Sequential edits to an antibody Fv against a DUF3077 domain-containing protein

The target is a DUF3077 domain-containing protein: MNEDSIKGSSTGLKTIGVGVFGEGASGTAADRLFRVEPGHNADFVLEQAALLMNCVSKLTQHVLFEQDEAMICAAHYLSGMAKAMVEDLAHGMMVGSSGHIKSTS

The starting Fv and initial template, numbered sequentially along each chain, is: VH: QVQLVQSGAEVKKPGASVKVSCKASGYTFTNYSIHWVRQAPGQGLEWMGWIYPRYGLTNYAQKVQGRVTMTADTSTSTAYMDLRSLRSDDTAVYYCARLRKGIGLDVWGQGTTVTVSS VL: DIVMTQTPLSLSVTPGQPASISCKSSQSLVNSKGNNMLYWYLQKPGQPPQLLIYEASNRFSGVPDRFSGSGSGTDFTLKISRVEAEDVGIYYCMQGPEIPATFGQGTKVEIK

In silico complex, binder last:
């Protein structure tokens, strides 16, 4: 039995392009600055998200009593990226076998 | 002018949770981290963690990691500390304090007494 | 974690006499900018802590000039040149360069 052919017969999980981050001027979800691009392999995306969260961990240790605004800002954006990547994959898992509705409002 | 006002005293049983509020006034709430410090009866001060309200970024002391959640509501200028799975050694006065860059914890709330007993 | 050790733990002072409180840290409190990240607080009975000294030697706004801080690295001192009745309470040192922030055990100052 070929393990690769069984895994290959299912759609490999990829990003679907719904994860968003970066507050726009209005502060609403519809006004986000960045979006996860669809079509990236889940294992690569999760590895990148883990690296970003390690960076966030190190940055937040530096902001205790010095309150470095650049490091706080960096930690915010990096955590937003990681969150959007994980959420995009989570949505793909929920809709991947049963068709999904793209329109939201 | 600048002040932090905390919610009232709480009595809880072991295993319960408590949520303490800390309402800020007189300054731009989103520009300063809020730190939580507790003091058990007859004991010294123990730092629990901080939140940066603009982004909801947090860092928790390892001793309470997994049991604490710190949040902030920027529309009401209020920080919250939620401590779960309470034990008798969580009995303490809980303080919130504002960090001012270059100065330290310069403004403290009045404290919230949490008593955990059977 | 950085351990902060205060001595003495209790101090009984005749009014008008000087008092001195020592704080030692288990490692240097000098940050990357060369500042000593050491803070002194006074907690009066029934009150929250109030900041007295920041960065080892700077008096916070409104703190009387009879309070002074000194020291560097791992050894720090808070001095009160003439103790007054309003100075009664528990004094704490706190370090800031490392998570978790940690406090000394406290020094109770009483009038004799």
């Amino acid at each position: 039995m070929n393990e690769d052919s069984i895994k290959g017969s299912s759609t490999g999980l990829k990003t679907i392009g719904v994860g968003v981050f970066g507050e726009g001027a209005s502060g609403t979800a519809a006004d986000r600055l960045f979006r996860v691009e669809p079509g990236h392999n889940a294992d690569f995306v999760l590895e990148q998200a883990a690296l970003l969260m390690n960076c966030v961990s190190k940055l937040t240790q530096h902001v205790l009593f010095e309150q470095d605004e650049a490091m706080i800002c960096a930690a915010h954006y990096l955590s937003g990226m990681a969150k959007a990547m994980v959420e995009d994959l989570a949505h793909g898992m929920m809709v991947g076998s049963s068709g999904h509705i793209k329109s939201t409002s | 002018q600048v002040q932090l006002v905390q919610s009232g005293a709480e009595v809880k049983k072991p295993g319960a949770s408590v949520k303490v509020s800390c309402k800020a006034s007189g300054y731009t709430f989103t520009n300063y981290s809020i730190h939580w410090v507790r003091q058990a009866p007859g004991q010294g001060l123990e730092w629990m963690g901080w939140i940066y309200p603009r982004y909801g970024l947090t860092n928790y002391a390892q001793k309470v990691q997994g049991r604490v959640t710190m949040t902030a509501d920027t529309s009401t200028s209020t920080a919250y500390m939620d401590l779960r799975s309470l034990r008798s050694d969580d009995t303490a006065v809980y303080y919130c304090a504002r960090l001012r860059k270059g100065i330290g914890l310069d403004v403290w709330g009045q404290g919230t007494t949490v008593t955990v007993s059977s | 974690d950085i351990v902060m050790t205060q001595t003495p733990l209790s101090l009984s002072v005749t009014p008008g006499q000087p008092a001195s409180i020592s704080c030692k840290s288990s490692q240097s409190l000098v940050n990357s900018k060369g500042n000593n990240m050491l803070y002194w607080y006074l907690q009066k009975p029934g009150q929250p802590p109030q900041l007295l000294i920041y960065e080892a030697s700077n008096r916070f706004s409104g703190v009387p000039d009879r309070f002074s801080g000194s020291g560097s690295g791992t050894d720090f001192t808070l001095k009160i040149s003439r103790v007054e009745a309003e100075d009664v309470g528990i004094y704490y040192c706190m370090q800031g360069p490392e998570i978790p922030a940690t406090f000394g055990q406290g020094t109770k100052v009483e009038i004799k």

All structures and binding effects described here are computed predictions, not experimental observations.

1. Heavy-chain L57K + L105F is predicted to bind worse than the template and is discarded. Heavy-chain Leu57 rests against target Ala75, whereas the lysine hydrogen-bonds to target Ser79. Heavy-chain position 105 meets target Phe65 as either leucine or phenylalanine. The cost may lie in trading a nonpolar contact for a polar one, or in fitting the larger ring.

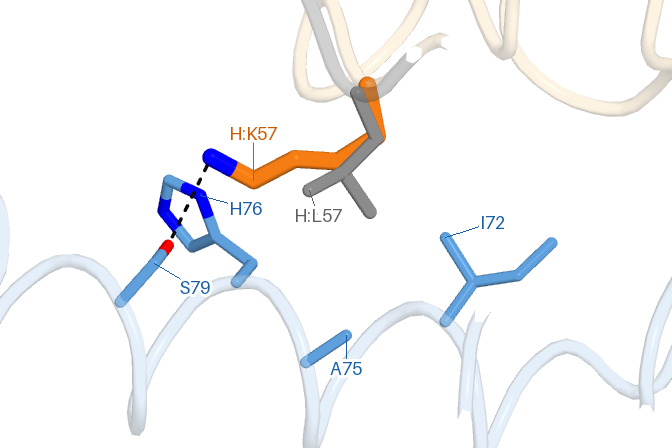
Heavy-chain L57K is shown near target Ile72, Ala75, His76 and Ser79, with the old side chain gray, the new one orange and the target blue. Here and below, any dashes link polar atoms that lie close in one sampled model; some don't hold up in repeat predictions, and the text doesn't count them.

2. Heavy-chain W50T + light-chain A101W scores below the template, which is retained. Heavy-chain Trp50 covers target Thr60 and Val63, and light-chain Ala101 grazes target Leu64. Neither replacement can be placed reliably, so loss of the broad indole surface is only a tentative explanation.

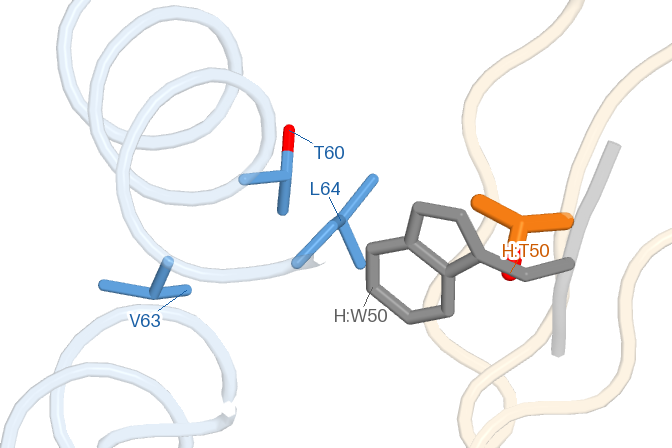
Heavy-chain W50T is shown with target Thr60, Val63 and Leu64.

3. Heavy-chain W50M + light-chain A101M is predicted to be deleterious and is not kept. Heavy-chain Met50 contacts target Leu64 in place of Thr60 and Val63, while light-chain Met101 reaches target Phe65. Heavy-chain Leu99 gains a backbone hydrogen bond to target Gln67, and heavy-chain Lys101 meets target Glu66, but these additions apparently do not compensate.

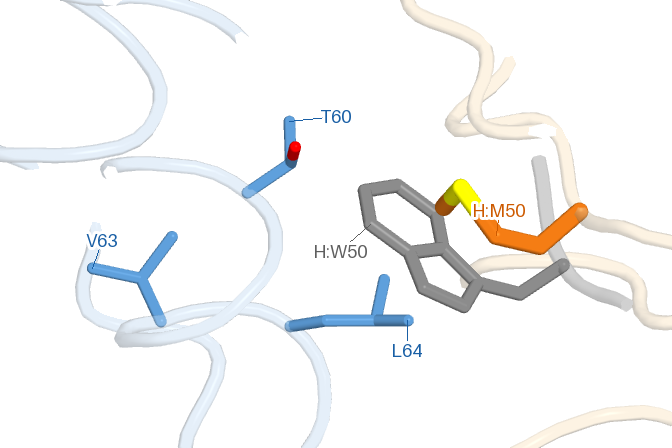
Heavy-chain W50M appears beside target Thr60, Val63 and Leu64.

4. Heavy-chain Y52F + light-chain I99L is predicted to be neutral, leaving the template unchanged. Heavy-chain Phe52 keeps the tyrosine's contact with target Ile72 and adds Gln67. Light-chain Leu99 lies against target Gln61 and Leu64, as the isoleucine does. Both conservative edits preserve the existing packing, consistent with the outcome.

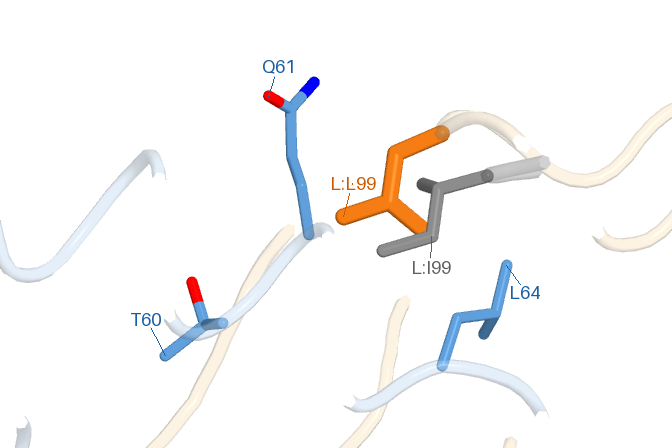
Light-chain I99L is drawn with target Thr60, Gln61 and Leu64.

5. Heavy-chain L99W + light-chain A101V is inferior by the score and is set aside. The tryptophan retains the leucine's contacts with target Phe65 and Gln67, and also packs against target Leu64 and bonds to its backbone. The valine engages Leu64 more fully than alanine, and light-chain Lys33 gains a salt bridge to target Glu66. These gains leave the decline unexplained, although the added bulk might cause strain.

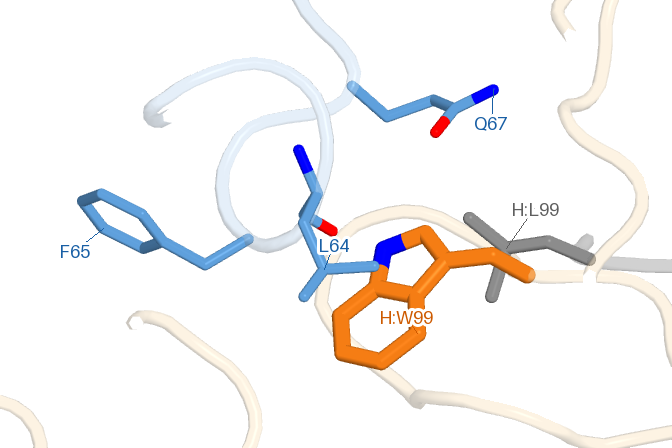
Heavy-chain L99W is shown among target Leu64, Phe65 and Gln67.

6. Heavy-chain Y55R + L99F scores far below the template and is dropped. In the template, heavy-chain Tyr55 lies against target Ile72 and His76, and heavy-chain Leu99 against target Phe65 and Gln67. The placement of both new side chains is uncertain, so no specific structural cause can be assigned.

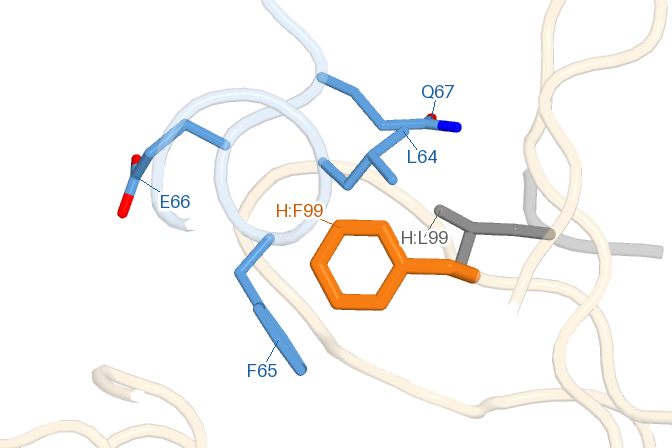
Heavy-chain L99F appears with target Leu64, Phe65, Glu66 and Gln67.

7. Heavy-chain S33L + light-chain P97L is predicted to bind better and becomes the template. Heavy-chain Leu33 replaces the serine's hydrogen bonding to target Gln67 with packing, while light-chain Leu97 brushes target Leu64 where proline has no stable contact. Heavy-chain His35 now meets target Phe65, heavy-chain Trp50 bonds to the target Val63 backbone, and light-chain Ala101 settles against Leu64, although heavy-chain Lys101 leaves Gln67. The pair may help by seating the target loop more closely.

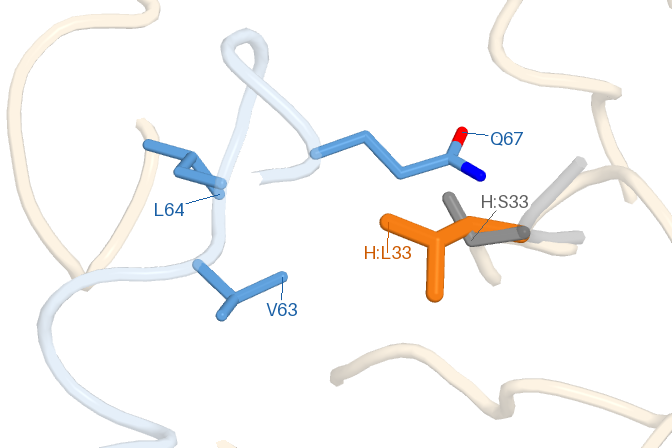
Heavy-chain S33L is drawn beside target Val63, Leu64 and Gln67.

8. Heavy-chain W50Q + N59Q scores below the new template and is not adopted. Heavy-chain Gln59 preserves the asparagine's hydrogen bond and packing with target Thr60. Heavy-chain Gln50, however, contacts target Leu64 and forfeits the tryptophan's hold on Thr60 and Val63, including the backbone bond. Heavy-chain Leu57 also loses target Ile72. Together with mutants 2 and 3, this suggests that the indole matters, as it combines a flat surface with a hydrogen-bond donor.

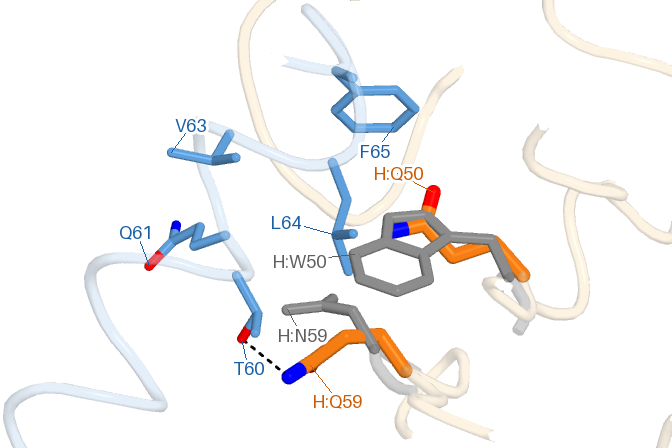
Heavy-chain W50Q + N59Q is shown with target Thr60, Gln61, Val63, Leu64 and Phe65.

9. Heavy-chain N31D + light-chain A101K is predicted to be strongly deleterious, and the template stands. Heavy-chain position 31 keeps its backbone bond to target Gln67, but light-chain position 101 shifts from target Leu64 to Phe65. Heavy-chain His35 and Trp47 lose their packing on Phe65 and Leu64, respectively, and heavy-chain Trp50 loses its bond to target Val63. A long, charged side chain plausibly disrupts this nonpolar site.

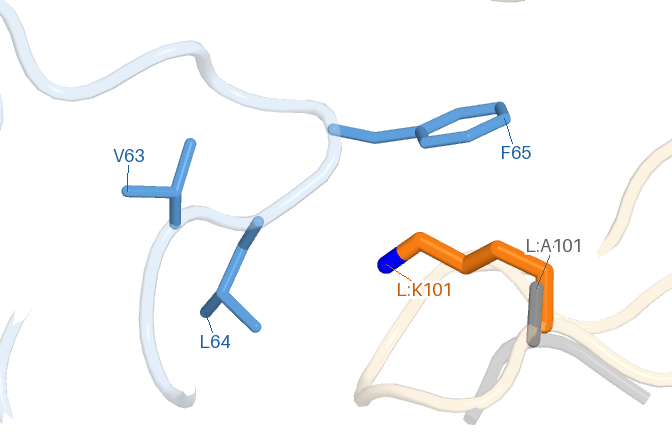
Light-chain A101K appears near target Val63, Leu64 and Phe65.

10. Heavy-chain L33D + T58L is predicted to bind far worse and is discarded. Heavy-chain position 58 only skims target Thr60 in either form. Heavy-chain Asp33 hydrogen-bonds to target Gln67 instead of packing against it, while heavy-chain Asn31 loses its bond to Gln67 and heavy-chain Trp50 disengages from target Val63. The new charge is the likelier cause, though the edits are not separated.

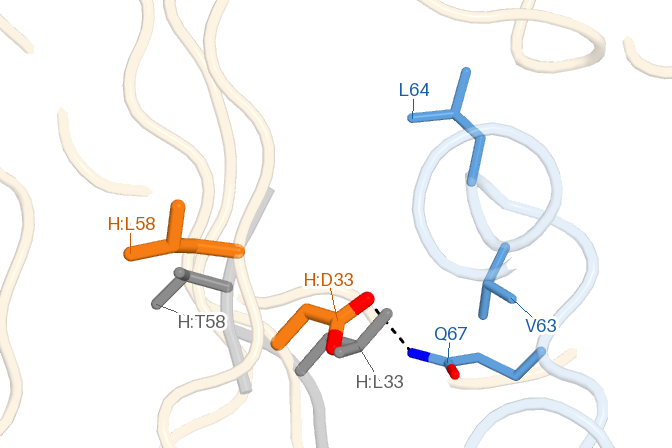
Heavy-chain L33D + T58L is drawn with target Val63, Leu64 and Gln67.

11. Heavy-chain Y32Q + L99N is superior by the score and is carried forward. Heavy-chain position 32 remains at the margin of target Gln67. Heavy-chain Asn99 keeps the leucine's packing on target Phe65 and adds hydrogen bonds to that residue's backbone and to Gln67. Heavy-chain Gly102 gains a main-chain bond with Phe65, and heavy-chain Lys101 returns to Gln67. A compact amide seems to suit the loop's polar groups, even though light-chain Met37 loses Phe65 and light-chain Glu55 approaches the similarly charged target Glu66.

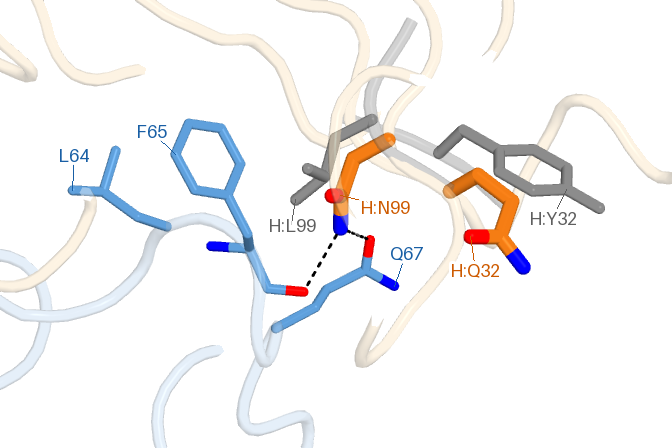
Heavy-chain Y32Q + L99N is shown beside target Leu64, Phe65 and Gln67.

12. Heavy-chain L33D + N99A scores below the template and is not retained. The aspartate gives up the leucine's packing and backbone bond with target Gln67, and only grazes Val63 and Phe65. The alanine, lacking an amide, loses the bonds to Phe65 and Gln67 and just reaches target Leu64. Heavy-chain Asn31, Trp47 and Trp50 also lose interactions, suggesting a wider loosening around the loop.

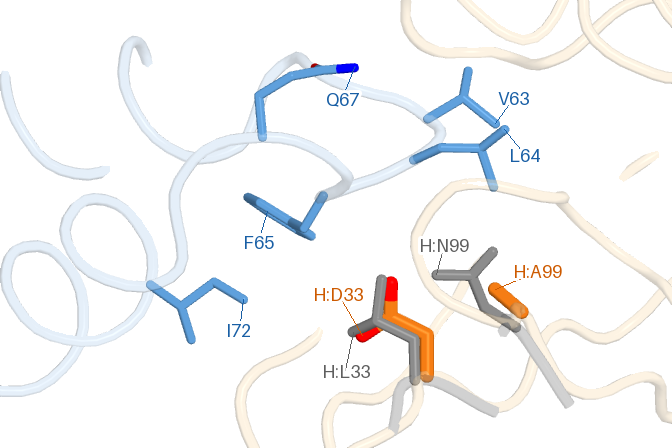
Heavy-chain L33D + N99A appears with target Val63, Leu64, Phe65, Gln67 and Ile72.

13. Heavy-chain R100L + light-chain I99S is predicted to be beneficial and becomes the template. Heavy-chain position 100 has only glancing contact with target Phe65 before and after. Light-chain Ser99 keeps the main-chain bond and packing with target Gln61 but loses Leu64, while heavy-chain Asn59 gains packing on target Thr60. These modest changes do not clearly explain the improvement.

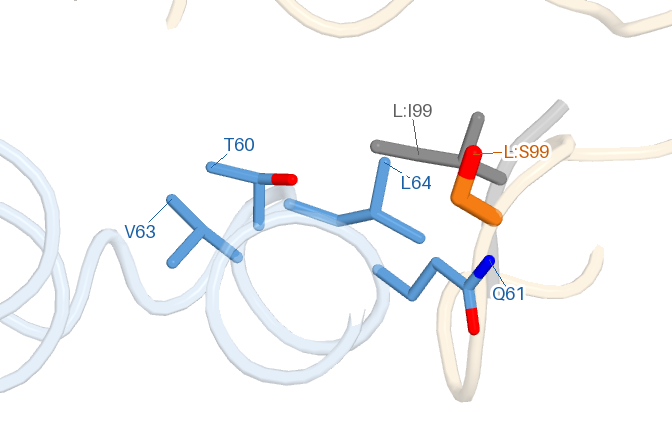
Light-chain I99S is drawn near target Thr60, Gln61, Val63 and Leu64.

14. Heavy-chain N59H + light-chain N31K scores about level with the template, which stays in place. The histidine keeps the asparagine's interactions with target Thr60 and adds packing on Gln61. The lysine replaces a hydrogen bond to target Glu66 with packing and a salt bridge, and light-chain Asn35 also bonds to Glu66. Losses may offset these gains, since light-chain Ser99 gives up its main-chain bond to Gln61 and light-chain Ala101 leaves target Leu64.

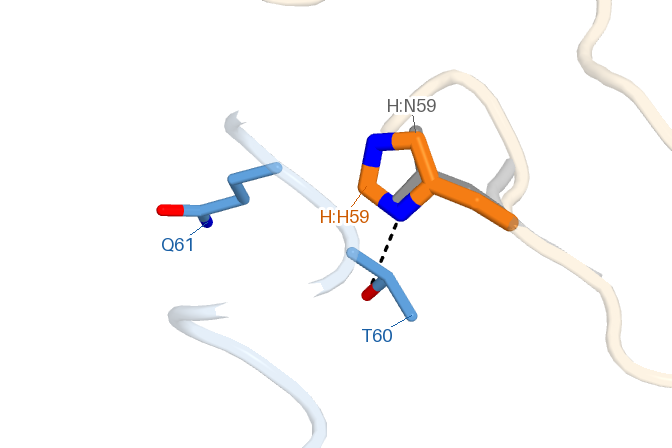
Heavy-chain N59H is shown with target Thr60 and Gln61.

15. Heavy-chain N99M + light-chain S99F is markedly inferior by the score and is dropped. The methionine still contacts target Phe65 but lacks the asparagine's hydrogen bonds, and the supporting interactions of heavy-chain Lys101 with target Gln67 and heavy-chain Gly102 with Phe65 disappear. The phenylalanine loses the serine's main-chain bond and merely brushes target Gln61 and Leu64. Larger nonpolar residues may prevent the close approach that backbone bonding requires.

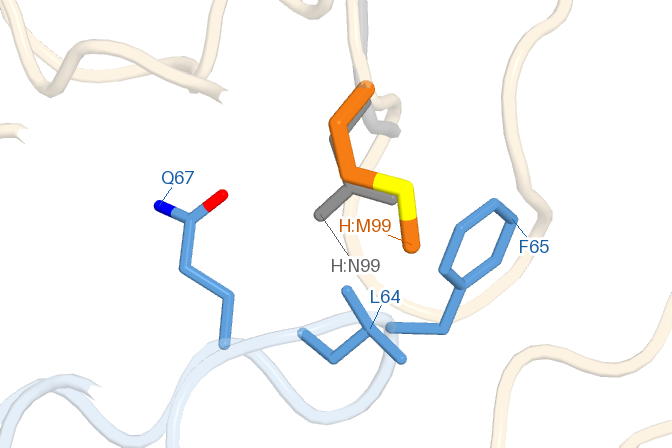
Heavy-chain N99M appears beside target Leu64, Phe65 and Gln67.

16. Heavy-chain H35S + N59T is predicted to bind much worse and is not kept. The serine loses the histidine's contact with target Phe65, and the threonine bonds to target Thr60 without packing against it. Heavy-chain Leu33 and Asn99 gain interactions with the loop, but heavy-chain Asn31 and Trp50 lose hydrogen bonds and heavy-chain Leu57 leaves target Ile72. The shorter side chains probably leave the site underfilled.

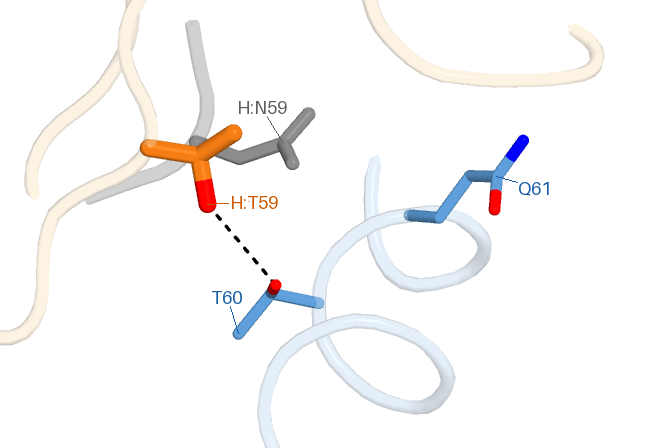
Heavy-chain N59T is drawn with target Thr60 and Gln61.

The best design is mutant 13, which scores far above the starting Fv and has a confidently predicted interface. It carries heavy-chain Y32Q + S33L + L99N + R100L and light-chain P97L + I99S: VH: QVQLVQSGAEVKKPGASVKVSCKASGYTFTNQLIHWVRQAPGQGLEWMGWIYPRYGLTNYAQKVQGRVTMTADTSTSTAYMDLRSLRSDDTAVYYCARNLKGIGLDVWGQGTTVTVSS VL: DIVMTQTPLSLSVTPGQPASISCKSSQSLVNSKGNNMLYWYLQKPGQPPQLLIYEASNRFSGVPDRFSGSGSGTDFTLKISRVEAEDVGIYYCMQGLESPATFGQGTKVEIK

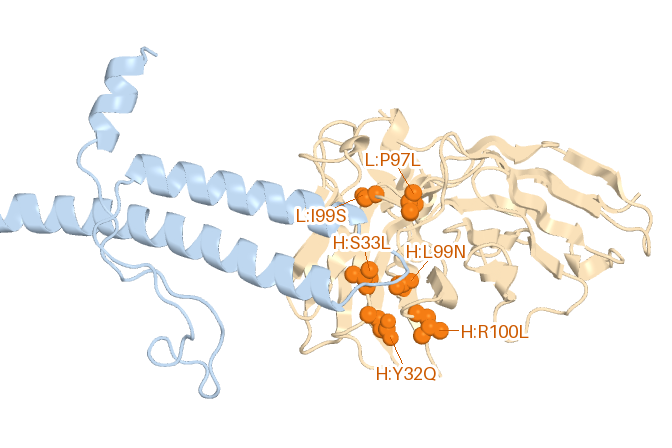
The final complex is shown with the target pale blue, the binder pale orange and the side chains that differ from the start as orange spheres.

The predictions favor a binder that encloses the target loop from Val63 to Gln67 and hydrogen-bonds to its backbone, although paired edits make each positional preference an inference. The favored heavy-chain core has a nonpolar Leu33 against target Leu64 and Gln67, the His35 ring against Phe65, the Trp50 indole over Thr60 and Val63, and the small Asn99 amide bonding to Phe65 and Gln67. Small residues are favored at light-chain positions 99 and 101, beside target Gln61 and Leu64. Around this core, heavy-chain Tyr52, Tyr55 and Leu57 cover the target helix at Ile72, Ala75 and His76, heavy-chain Asn59 bonds to target Thr60, and light-chain Asn31 and Lys33 provide polar partners for target Glu66.

The predictions disfavor replacing heavy-chain Trp50, shortening heavy-chain His35, placing aspartate at heavy-chain position 33, using nonpolar or aromatic residues at heavy-chain position 99, and enlarging light-chain Ala101. They give little reward for extra contacts gained at the expense of the fit around the loop.